Scientist: The target is a RimJ/RimL family protein N-acetyltransferase from Micrococcales: MTVTLVRLDLAGPDREALVALLSENAWPFHVDPRPTRRQAEEAVDAGAWGDEDHAAYWIDDDAHGRVGVVRLEDLTDPTPLFDLRVAEPFRGRGLGAEILTSLTRLVFETMPAVDRLEGQTREDNLPMLRTFRRAGWVKEAHYRRGWPVEGGEPLASVAYAILRQDWEDGTVTPVPWED

The starting antibody Fv, with its heavy (HC) and light (LC) chains each numbered sequentially, is: VH: DVQLQESGPSLVKPSQTLSLTCSVTGDSLSSFDWSWIRKFPGNRLEYMGYVINEEYRRYNPSLKSRISITRDTSKNQYYLDLNSVTTEDTATYYCANDDLDYWGQGTLVTVSA VL: DIVLTQSPATLSVTPGNSVSLSCRASQSVNGFLHWYQQKSHESPRLLIKYATTRESGIPSRFRGRGRGTRFRLSINSVETEDFGMYFCQQDEEEPLTFGGGTKLEIK

Predicted complex (target, then binder):
């Protein structure tokens, strides 16, 4: 395993490190693609990166060091969502599938009440859609015009999920779209 | 720059296991998922499968009972094992990354009695 | 499996002329269609990813278009180094598949 997920300690130096990461990178496929430092501080202080419903983890790679952060949301629900942010220098290096498989293992091994893990992305984020498929995630929704775009027409949000049973069995159970 | 090099036997007898190694230089195995592709006589390309890590591998269904793809991050190498080969497995075998933008030079493997 | 049908199988052209190569998918691959060049004694080389995006270092005379089931690769003003095989490849659905190829040769 070459990727390690390290829980953030927001009462310590990780608060400043996270604020810097969020505000010093562009996030072209996120709803807020260029958060200011103040916006990042306000989100962290409001618990968006750590409370009963949110947990954030540094993504540390043996070869590249700290490449980004992943946040789990809706932790009190059987289906958490995740938010993945890879810093600009480390994008396009094929890390996404390793990160997803590591995150899936973390969640299913440490959170026994969770039956499925979900991620959403904008319909035009083709590399991320491919990453989901390669990591064994299955497309479950297409939300027409569900993703606001600053200065443009809304795009669709696309949802992928992985099931605990499929992870345990090494299977990919298809969605029964036909009624 | 990332470079890939296939190595292994050029001749394998029917019913044996074909075993190939891909050596990766210029980057870590953690940077990509790693694939095997083969090209048959007549220019037909077949995607064989890939490995993400020790826990996750995906194979072409046409091969899944015969194929194994594994990696060794300490050697920066990944491997193909193809069991029970026949003359129809004669092909040039390529290793490649997940985006299929880095390829090895290819190694011709002939399956012949 | 998604079948990719490339046409023509062989295309003969005088250098300086422009050509267009076709790839048709048996079902929609959305934008998950990629183009490769393979010259004699070389490995495949990625030209176009996601139907329209040129890979770094690929000359601007190569252009990809299409979405869904119909895709084209255009080469404006073919140069002598452009002769060889061209393959399309899809990764919308596993297993990943390749087209049968178009051979571009000197007329």
């Amino acid at each position: 395993m070459t990727v390690t997920l390290v829980r953030l300690d927001l009462a310590g130096p990780d608060r400043e490190a996270l604020v810097a990461l969020l505000s010093e990178n562009a996030w072209p496929f996120h709803v807020d693609p260029r958060p200011t430092r103040r916006q990042a501080e306000e989100a962290v202080d409001a618990g968006a990166w750590g409370d009963e419903d949110h947990a954030a983890y540094w993504i540390d790679d043996d070869a590249h060091g700290r490449v980004g952060v992943v946040r789990l949301e809706d932790l009190t629900d059987p289906t958490p969502l995740f938010d993945l942010r890879v810093a600009e220098p480390f994008r396009g290096r094929g890390l996404g599938a390793e990160i997803l498989t590591s995150l899936t293992r973390l969640v299913f091994e440490t959170m026994p009440a969770v039956d499925r893990l979900e991620g959403q992305t904008r319909e035009d984020n083709l590399p991320m859609l491919r990453t989901f498929r390669r990591a064994g995630w299955v497309k479950e929704a297409h939300y027409r015009r569900g993703w606001p775009v600053e200065g443009g027409e809304p795009l669709a949000s696309v949802a992928y999920a992985i099931l605990r049973q499929d992870w345990e069995d090494g299977t990919v159970t298809p969605v029964p779209w036909e009624d | 720059d990332v470079q890939l090099q296939e190595s292994g036997p050029s001749l394998v007898k029917p019913s044996q296991t074909l075993s190939l190694t891909c050596s990766v230089t210029g980057d870590s195995l953690s940077s990509f998922d790693w694939s095997w592709i083969r090209k048959f006589p007549g220019n037909r390309l077949e995607y064989m499968g890939y490995v993400i890590n020790e826990e996750y591998r995906r194979y072409n269904p046409s091969l899944k009972s015969r194929i194994s793809i594994t990696r060794d991050t300490s050697k920066n190498q990944y491997y193909l094992d193809l069991n029970s080969v026949t003359t129809e497995d004669t092909a040039t075998y390529y290793c490649a990354n997940d985006d299929l933008d880095y390829w090895g030079q290819g190694t011709l493997v002939t399956v012949s009695a | 499996d998604i079948v990719l049908t490339q046409s023509p199988a062989t295309l003969s052209v005088t250098p300086g002329n422009s050509v267009s190569l076709s790839c048709r998918a048996s079902q929609s691959v959305n934008g998950f269609l990629h183009w490769y060049q393979q010259k004699s004694h070389e490995s495949p080389r990625l030209l176009i990813k996601y139907a329209t995006t040129r890979e770094s270092g690929i000359p601007s005379r190569f252009r990809g278009r299409g979405r869904g089931t119909r895709f084209r690769l255009s080469i404006n003003s073919v140069e002598t180094e452009d002769f060889g095989m061209y393959f399309c490849q899809q990764d919308e659905e596993e297993p990943l598949t390749f087209g049968g190829g178009t051979k571009l040769e000197i007329k």

Colleague: All structures and outcomes here are computed rather than measured, with each effect judged by comparing predicted interfaces.

Scientist: What happens with HC Y56F + HC D99P?

Colleague: This candidate comes out ahead in the prediction and becomes the working design. Without its hydroxyl, the CDR-H2 ring at HC 56 stays against target A135 and trades T101 for G136. In CDR-H3, proline gives up the salt bridge from HC D99 to target R130 and only grazes that arginine. Neighboring HC D98 now pairs with target R130 and R134, while HC D33 loses its hold on R134. Since the replacements arrive together, neither can take the credit alone.

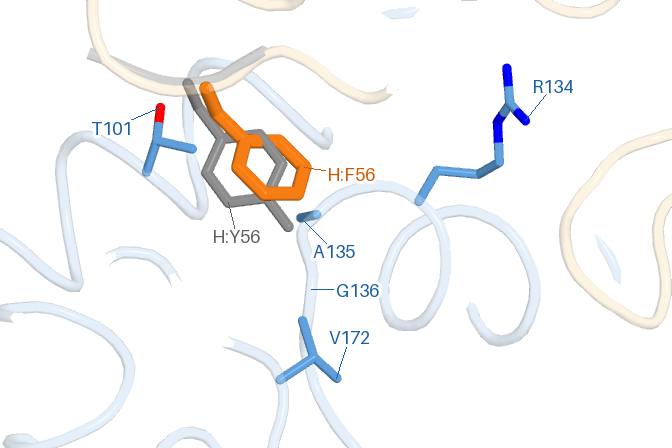
HC Y56F beside target T101, R134, A135 and G136, with the old side chain gray, the new one orange and target residues blue. Each close-up shows one of several predicted models, with close polar atoms joined by dashes; the discussion ignores those that don't recur across predictions.

Scientist: How about HC R58Y + LC F32E?

Colleague: The pair falls far behind the working design in the prediction and is dropped. Beforehand, HC R58 hydrogen-bonds to the backbone of target R133, and LC F32 lies against target L126, L129, R130 and R133. Afterward, the antibody cannot be placed reliably, so there are no new contacts to interpret. Putting a charge where a ring covered two leucines may be costly, but so may removing the arginine.

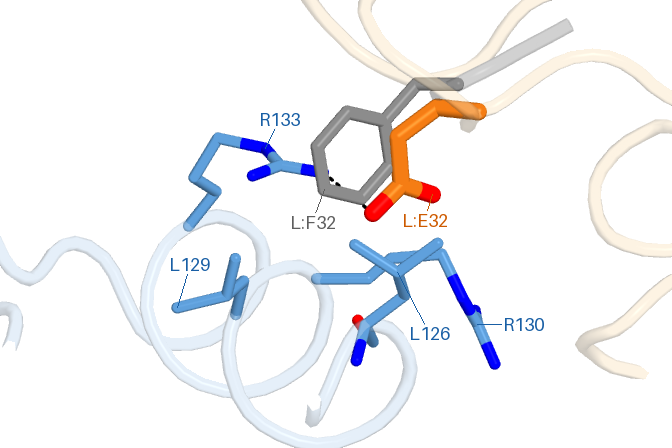
LC F32E with target L126, L129, R130 and R133.

Scientist: What does LC E92L do?

Colleague: Predicted binding is essentially unchanged, and the glutamate stays. This CDR-L3 residue meets target R133 through both a salt bridge and a backbone hydrogen bond. Leucine retains only the hydrogen bond, which suggests that this charge pair adds little overall.

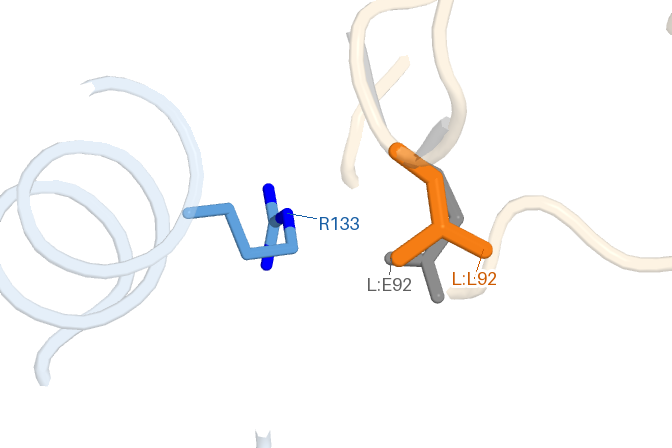
LC E92L with target R133.

Scientist: And LC G31P, in CDR-L1?

Colleague: It is predicted to boost binding, and joins the working design. Glycine hardly reaches target L126, whereas the proline ring rests against it, giving the leucine a nonpolar partner. Proline also restricts the backbone and may steady the loop. Elsewhere, LC Y50 loses contact with target P127, HC S31 gains a hydrogen bond to the backbone of target R93, and the HC F32 backbone bonds to those of target R93 and G94. The benefit may therefore extend beyond the local contact.

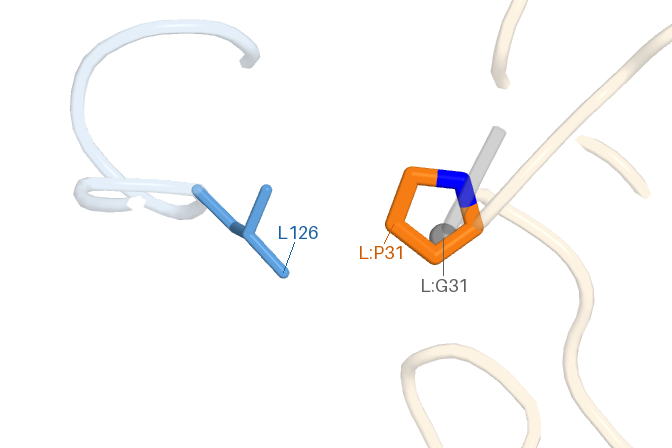
LC G31P with target L126.

Scientist: How does LC L96I compare?

Colleague: It comes out about level in the prediction, so leucine is retained. In CDR-L3, the leucine sits against target R134, while isoleucine, which branches closer to the backbone, only brushes R130 and R134. The looser fit seems to be tolerated.

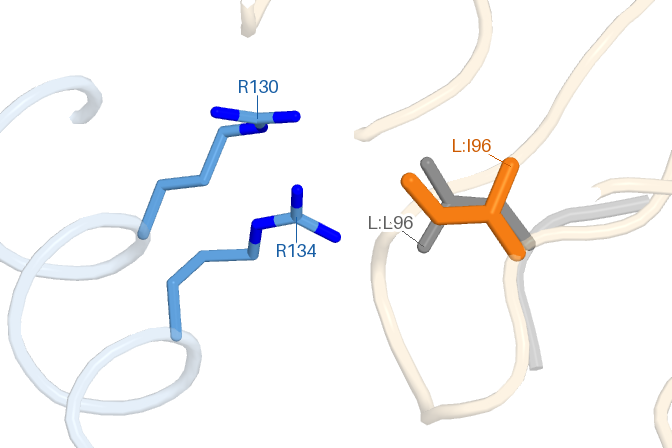
LC L96I with target R130 and R134.

Scientist: What follows from HC Y50G?

Colleague: This replacement is predicted to diminish binding sharply, and is set aside. The CDR-H2 tyrosine both leans on target R134 and hydrogen-bonds to its backbone. Glycine has no side chain to do either job, and the candidate yields no trustworthy arrangement of the complex. Losing the ring and hydroxyl is a likely cause, though added backbone flexibility could contribute.

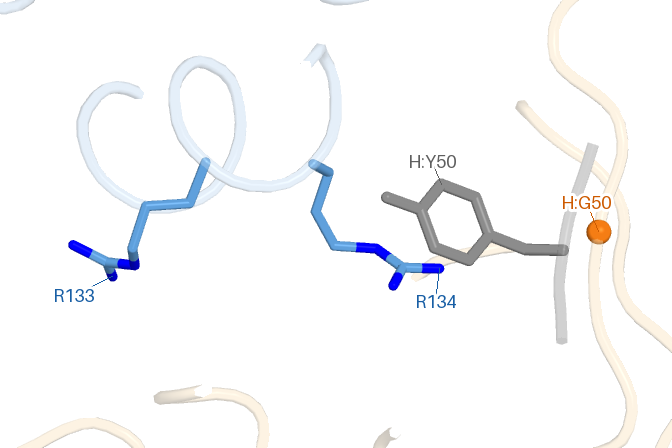
HC Y50G with target R133 and R134.

Scientist: Where does HC D33P land?

Colleague: Ahead in the prediction, so it is carried forward. In the working design, this CDR-H1 aspartate has regained its salt bridge to target R134. Proline exchanges that for contact with target A97, whose small methyl group suits a compact nonpolar ring. Target R134 finds another partner in LC D91, which may explain why the aspartate can be spared.

HC F56 also gains contact with target T101, and HC P99 settles against R130. In return, HC S30 leaves target T2, and hydrogen bonds from HC Y47 to target R134 and from HC R58 to the target R133 backbone disappear.

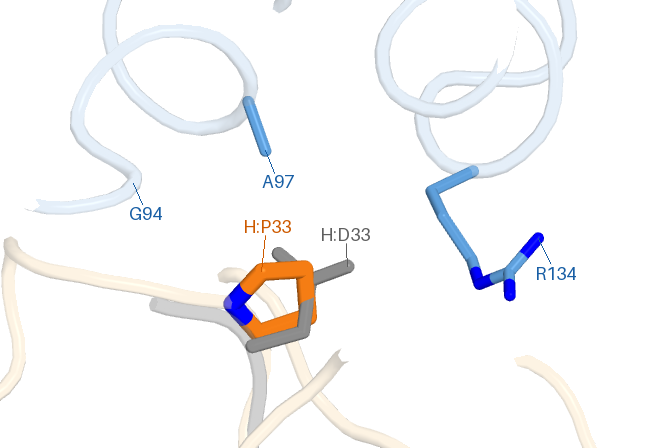
HC D33P with target G94, A97 and R134.

Scientist: What is the effect of LC D91E?

Colleague: There is no appreciable change in predicted binding, and the working design keeps aspartate. Either acid at this CDR-L3 position forms salt bridges with target R130 and R134. The longer glutamate also lies along R130, but that contact brings no evident advantage. The site appears to accept both lengths of acidic side chain.

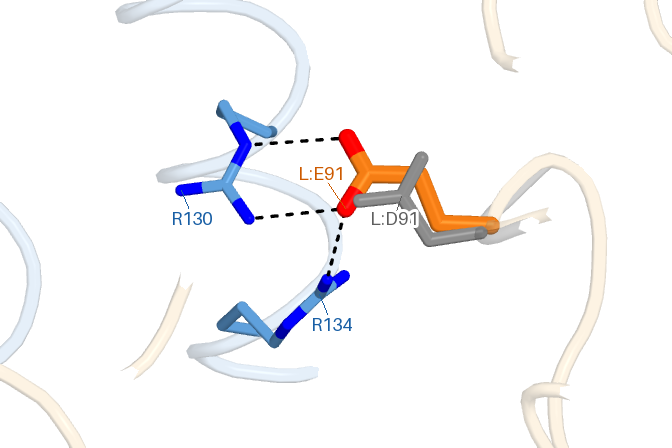
LC D91E with target R130 and R134.

Scientist: And if the replacement is HC E55W?

Colleague: The prediction is roughly a tie, so it is not adopted. The CDR-H2 glutamate touches target M1 and R105 and makes a salt bridge with the latter. Tryptophan keeps only the packing against R105. HC E54 also loses its hydrogen bond to the target M1 backbone, and HC S31 its contact with target R93. A broad aromatic ring can lie favorably against arginine, which may offset these losses.

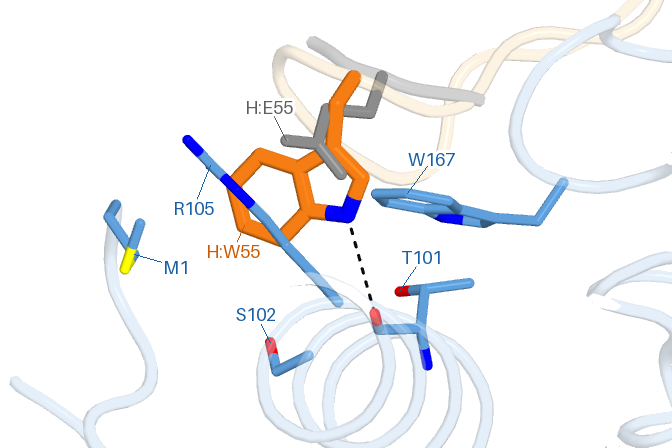
HC E55W with target M1, T101, S102, R105 and W167.

Scientist: How does HC P99E fare?

Colleague: It comes out far behind in the prediction, and proline remains. The proline fits against target R130, but glutamate scarcely meets it and forms no salt bridge despite the opposite charge. HC D98 gains a backbone hydrogen bond to that arginine, yet LC Y50 loses contact with it, as do HC S31 with target R93 and HC E55 with target M1.

Proline may hold CDR-H3 in a shape that suits this surface. That would fit the earlier gain when it replaced aspartate, although HC 56 changed in the same candidate.

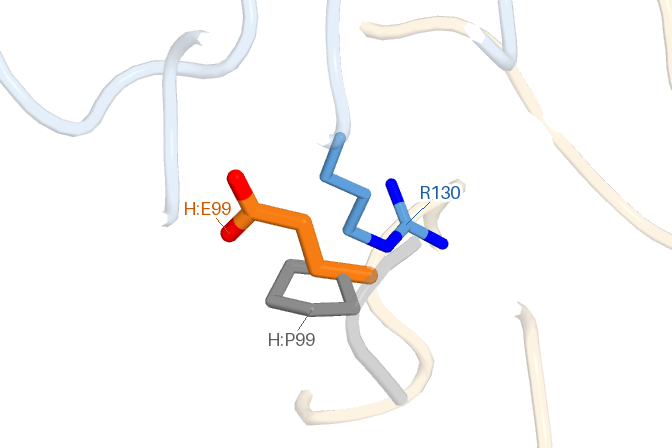
HC P99E with target R130.

Scientist: What about LC E94Q?

Colleague: Predicted binding holds about steady, and the working design stays as it is. This CDR-L3 glutamate only skims target R133 and R134, and the neutral glutamine has no consistent target contact. LC Y50 also slips off target R130. The charge at LC 94 seems too peripheral to matter much.

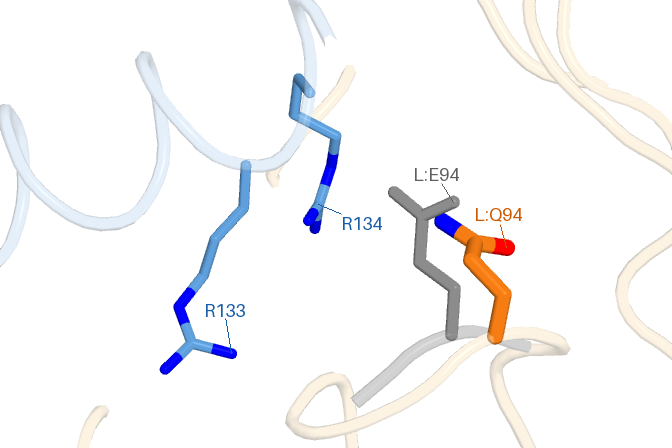
LC E94Q with target R133 and R134.

Scientist: What comes of HC F32D?

Colleague: It is predicted to diminish binding greatly, so phenylalanine is kept. This CDR-H1 residue lies against target R93 and G94, with a hydrogen bond between its backbone and that of G94. Aspartate makes only glancing contact with either. Its loop neighbors let go too: HC D27 and HC S30 lose hydrogen bonds to target H64 and D61, respectively, and HC S31 leaves target R93.

A new hydrogen bond from HC Y47 to target R134 and contact between HC I52 and target E98 do not make up the difference. The ring probably helps seat the whole loop, which a short charged side chain may be unable to do.

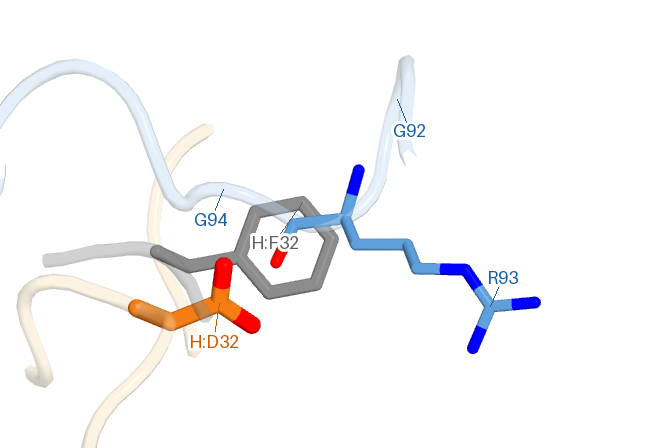
HC F32D with target G92, R93 and G94.

Scientist: In that same loop, what does HC D27Y do?

Colleague: This candidate is neither clearly ahead nor behind in the prediction, and aspartate stays. A hydrogen bond to target H64 gives way to tyrosine resting on target R93, while HC S31 loses its own contact with that arginine. It looks like an even exchange.

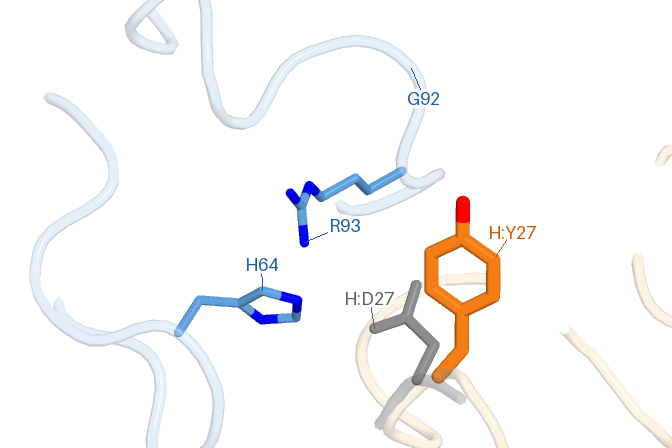
HC D27Y with target H64, G92 and R93.

Scientist: How does LC F32H turn out?

Colleague: It comes out behind in the prediction and is not carried forward. In the working design, the phenylalanine spans target L129 and R133. Histidine stays against R133 and adds a hydrogen bond to it, but loses L129. Elsewhere, HC S30 regains target T2 and HC R58 its bond to the target R133 backbone, while HC F56 leaves target T101 and LC Y50 leaves target R130.

A smaller, more polar ring probably covers the leucine less well. The earlier candidate with glutamate here agrees with that reading, though it carried another replacement.

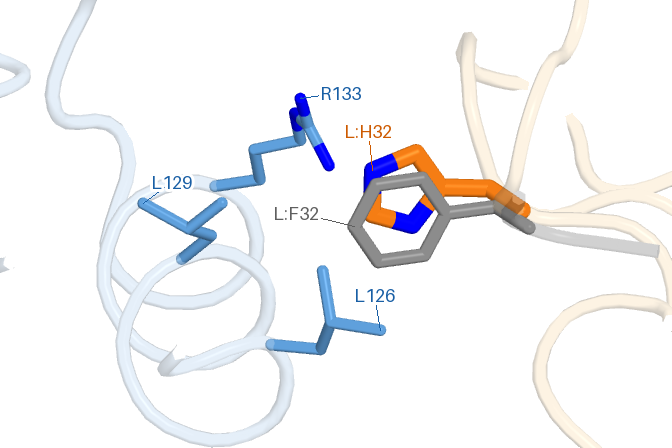
LC F32H with target L126, L129 and R133.

Scientist: Which design is best overall?

Colleague: The one carrying HC D33P + HC Y56F + HC D99P + LC G31P, which comes out far ahead of the start in the prediction and has a confidently modelled interface. Its sequence is: VH: DVQLQESGPSLVKPSQTLSLTCSVTGDSLSSFPWSWIRKFPGNRLEYMGYVINEEFRRYNPSLKSRISITRDTSKNQYYLDLNSVTTEDTATYYCANDPLDYWGQGTLVTVSA VL: DIVLTQSPATLSVTPGNSVSLSCRASQSVNPFLHWYQQKSHESPRLLIKYATTRESGIPSRFRGRGRGTRFRLSINSVETEDFGMYFCQQDEEEPLTFGGGTKLEIK

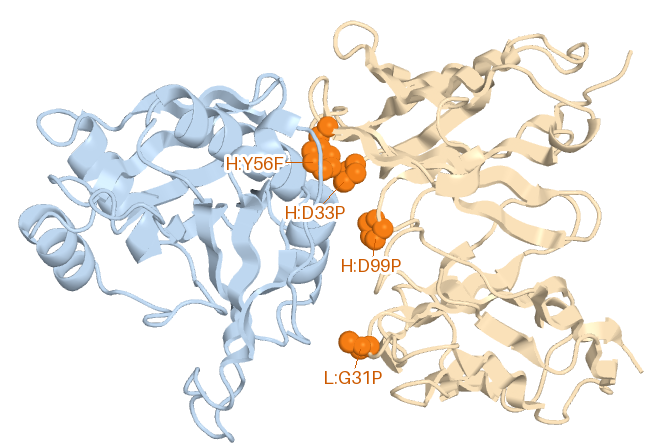
The whole final complex, with the target pale blue, the binder pale orange and side chains that differ from the start as orange spheres.

Scientist: So what does this target want from a binder?

Colleague: The predictions favor aromatic anchors: HC F32 against target R93 and G94, HC Y50 with its ring and hydroxyl at target R134, and a nonpolar ring at LC 32 across target L129 and R133. They also favor compact, rigid prolines at HC 33, HC 99 and LC 31, meeting target A97, R130 and L126, respectively.

Around these, the favored design pairs LC D91 with target R130 and R134, and HC D98 with R134, although neither charge is tested by removal. Glutamate serves about as well at LC 91, and HC 27, HC 55, LC 92, LC 94 and LC 96 each tolerate the replacement tried.

The predictions disfavor stripping the side chain from HC 50, making LC 32 more polar, or putting an acid at HC 32 or HC 99. Although this surface is rich in arginine, close packing at those positions appears to count for more than added negative charge.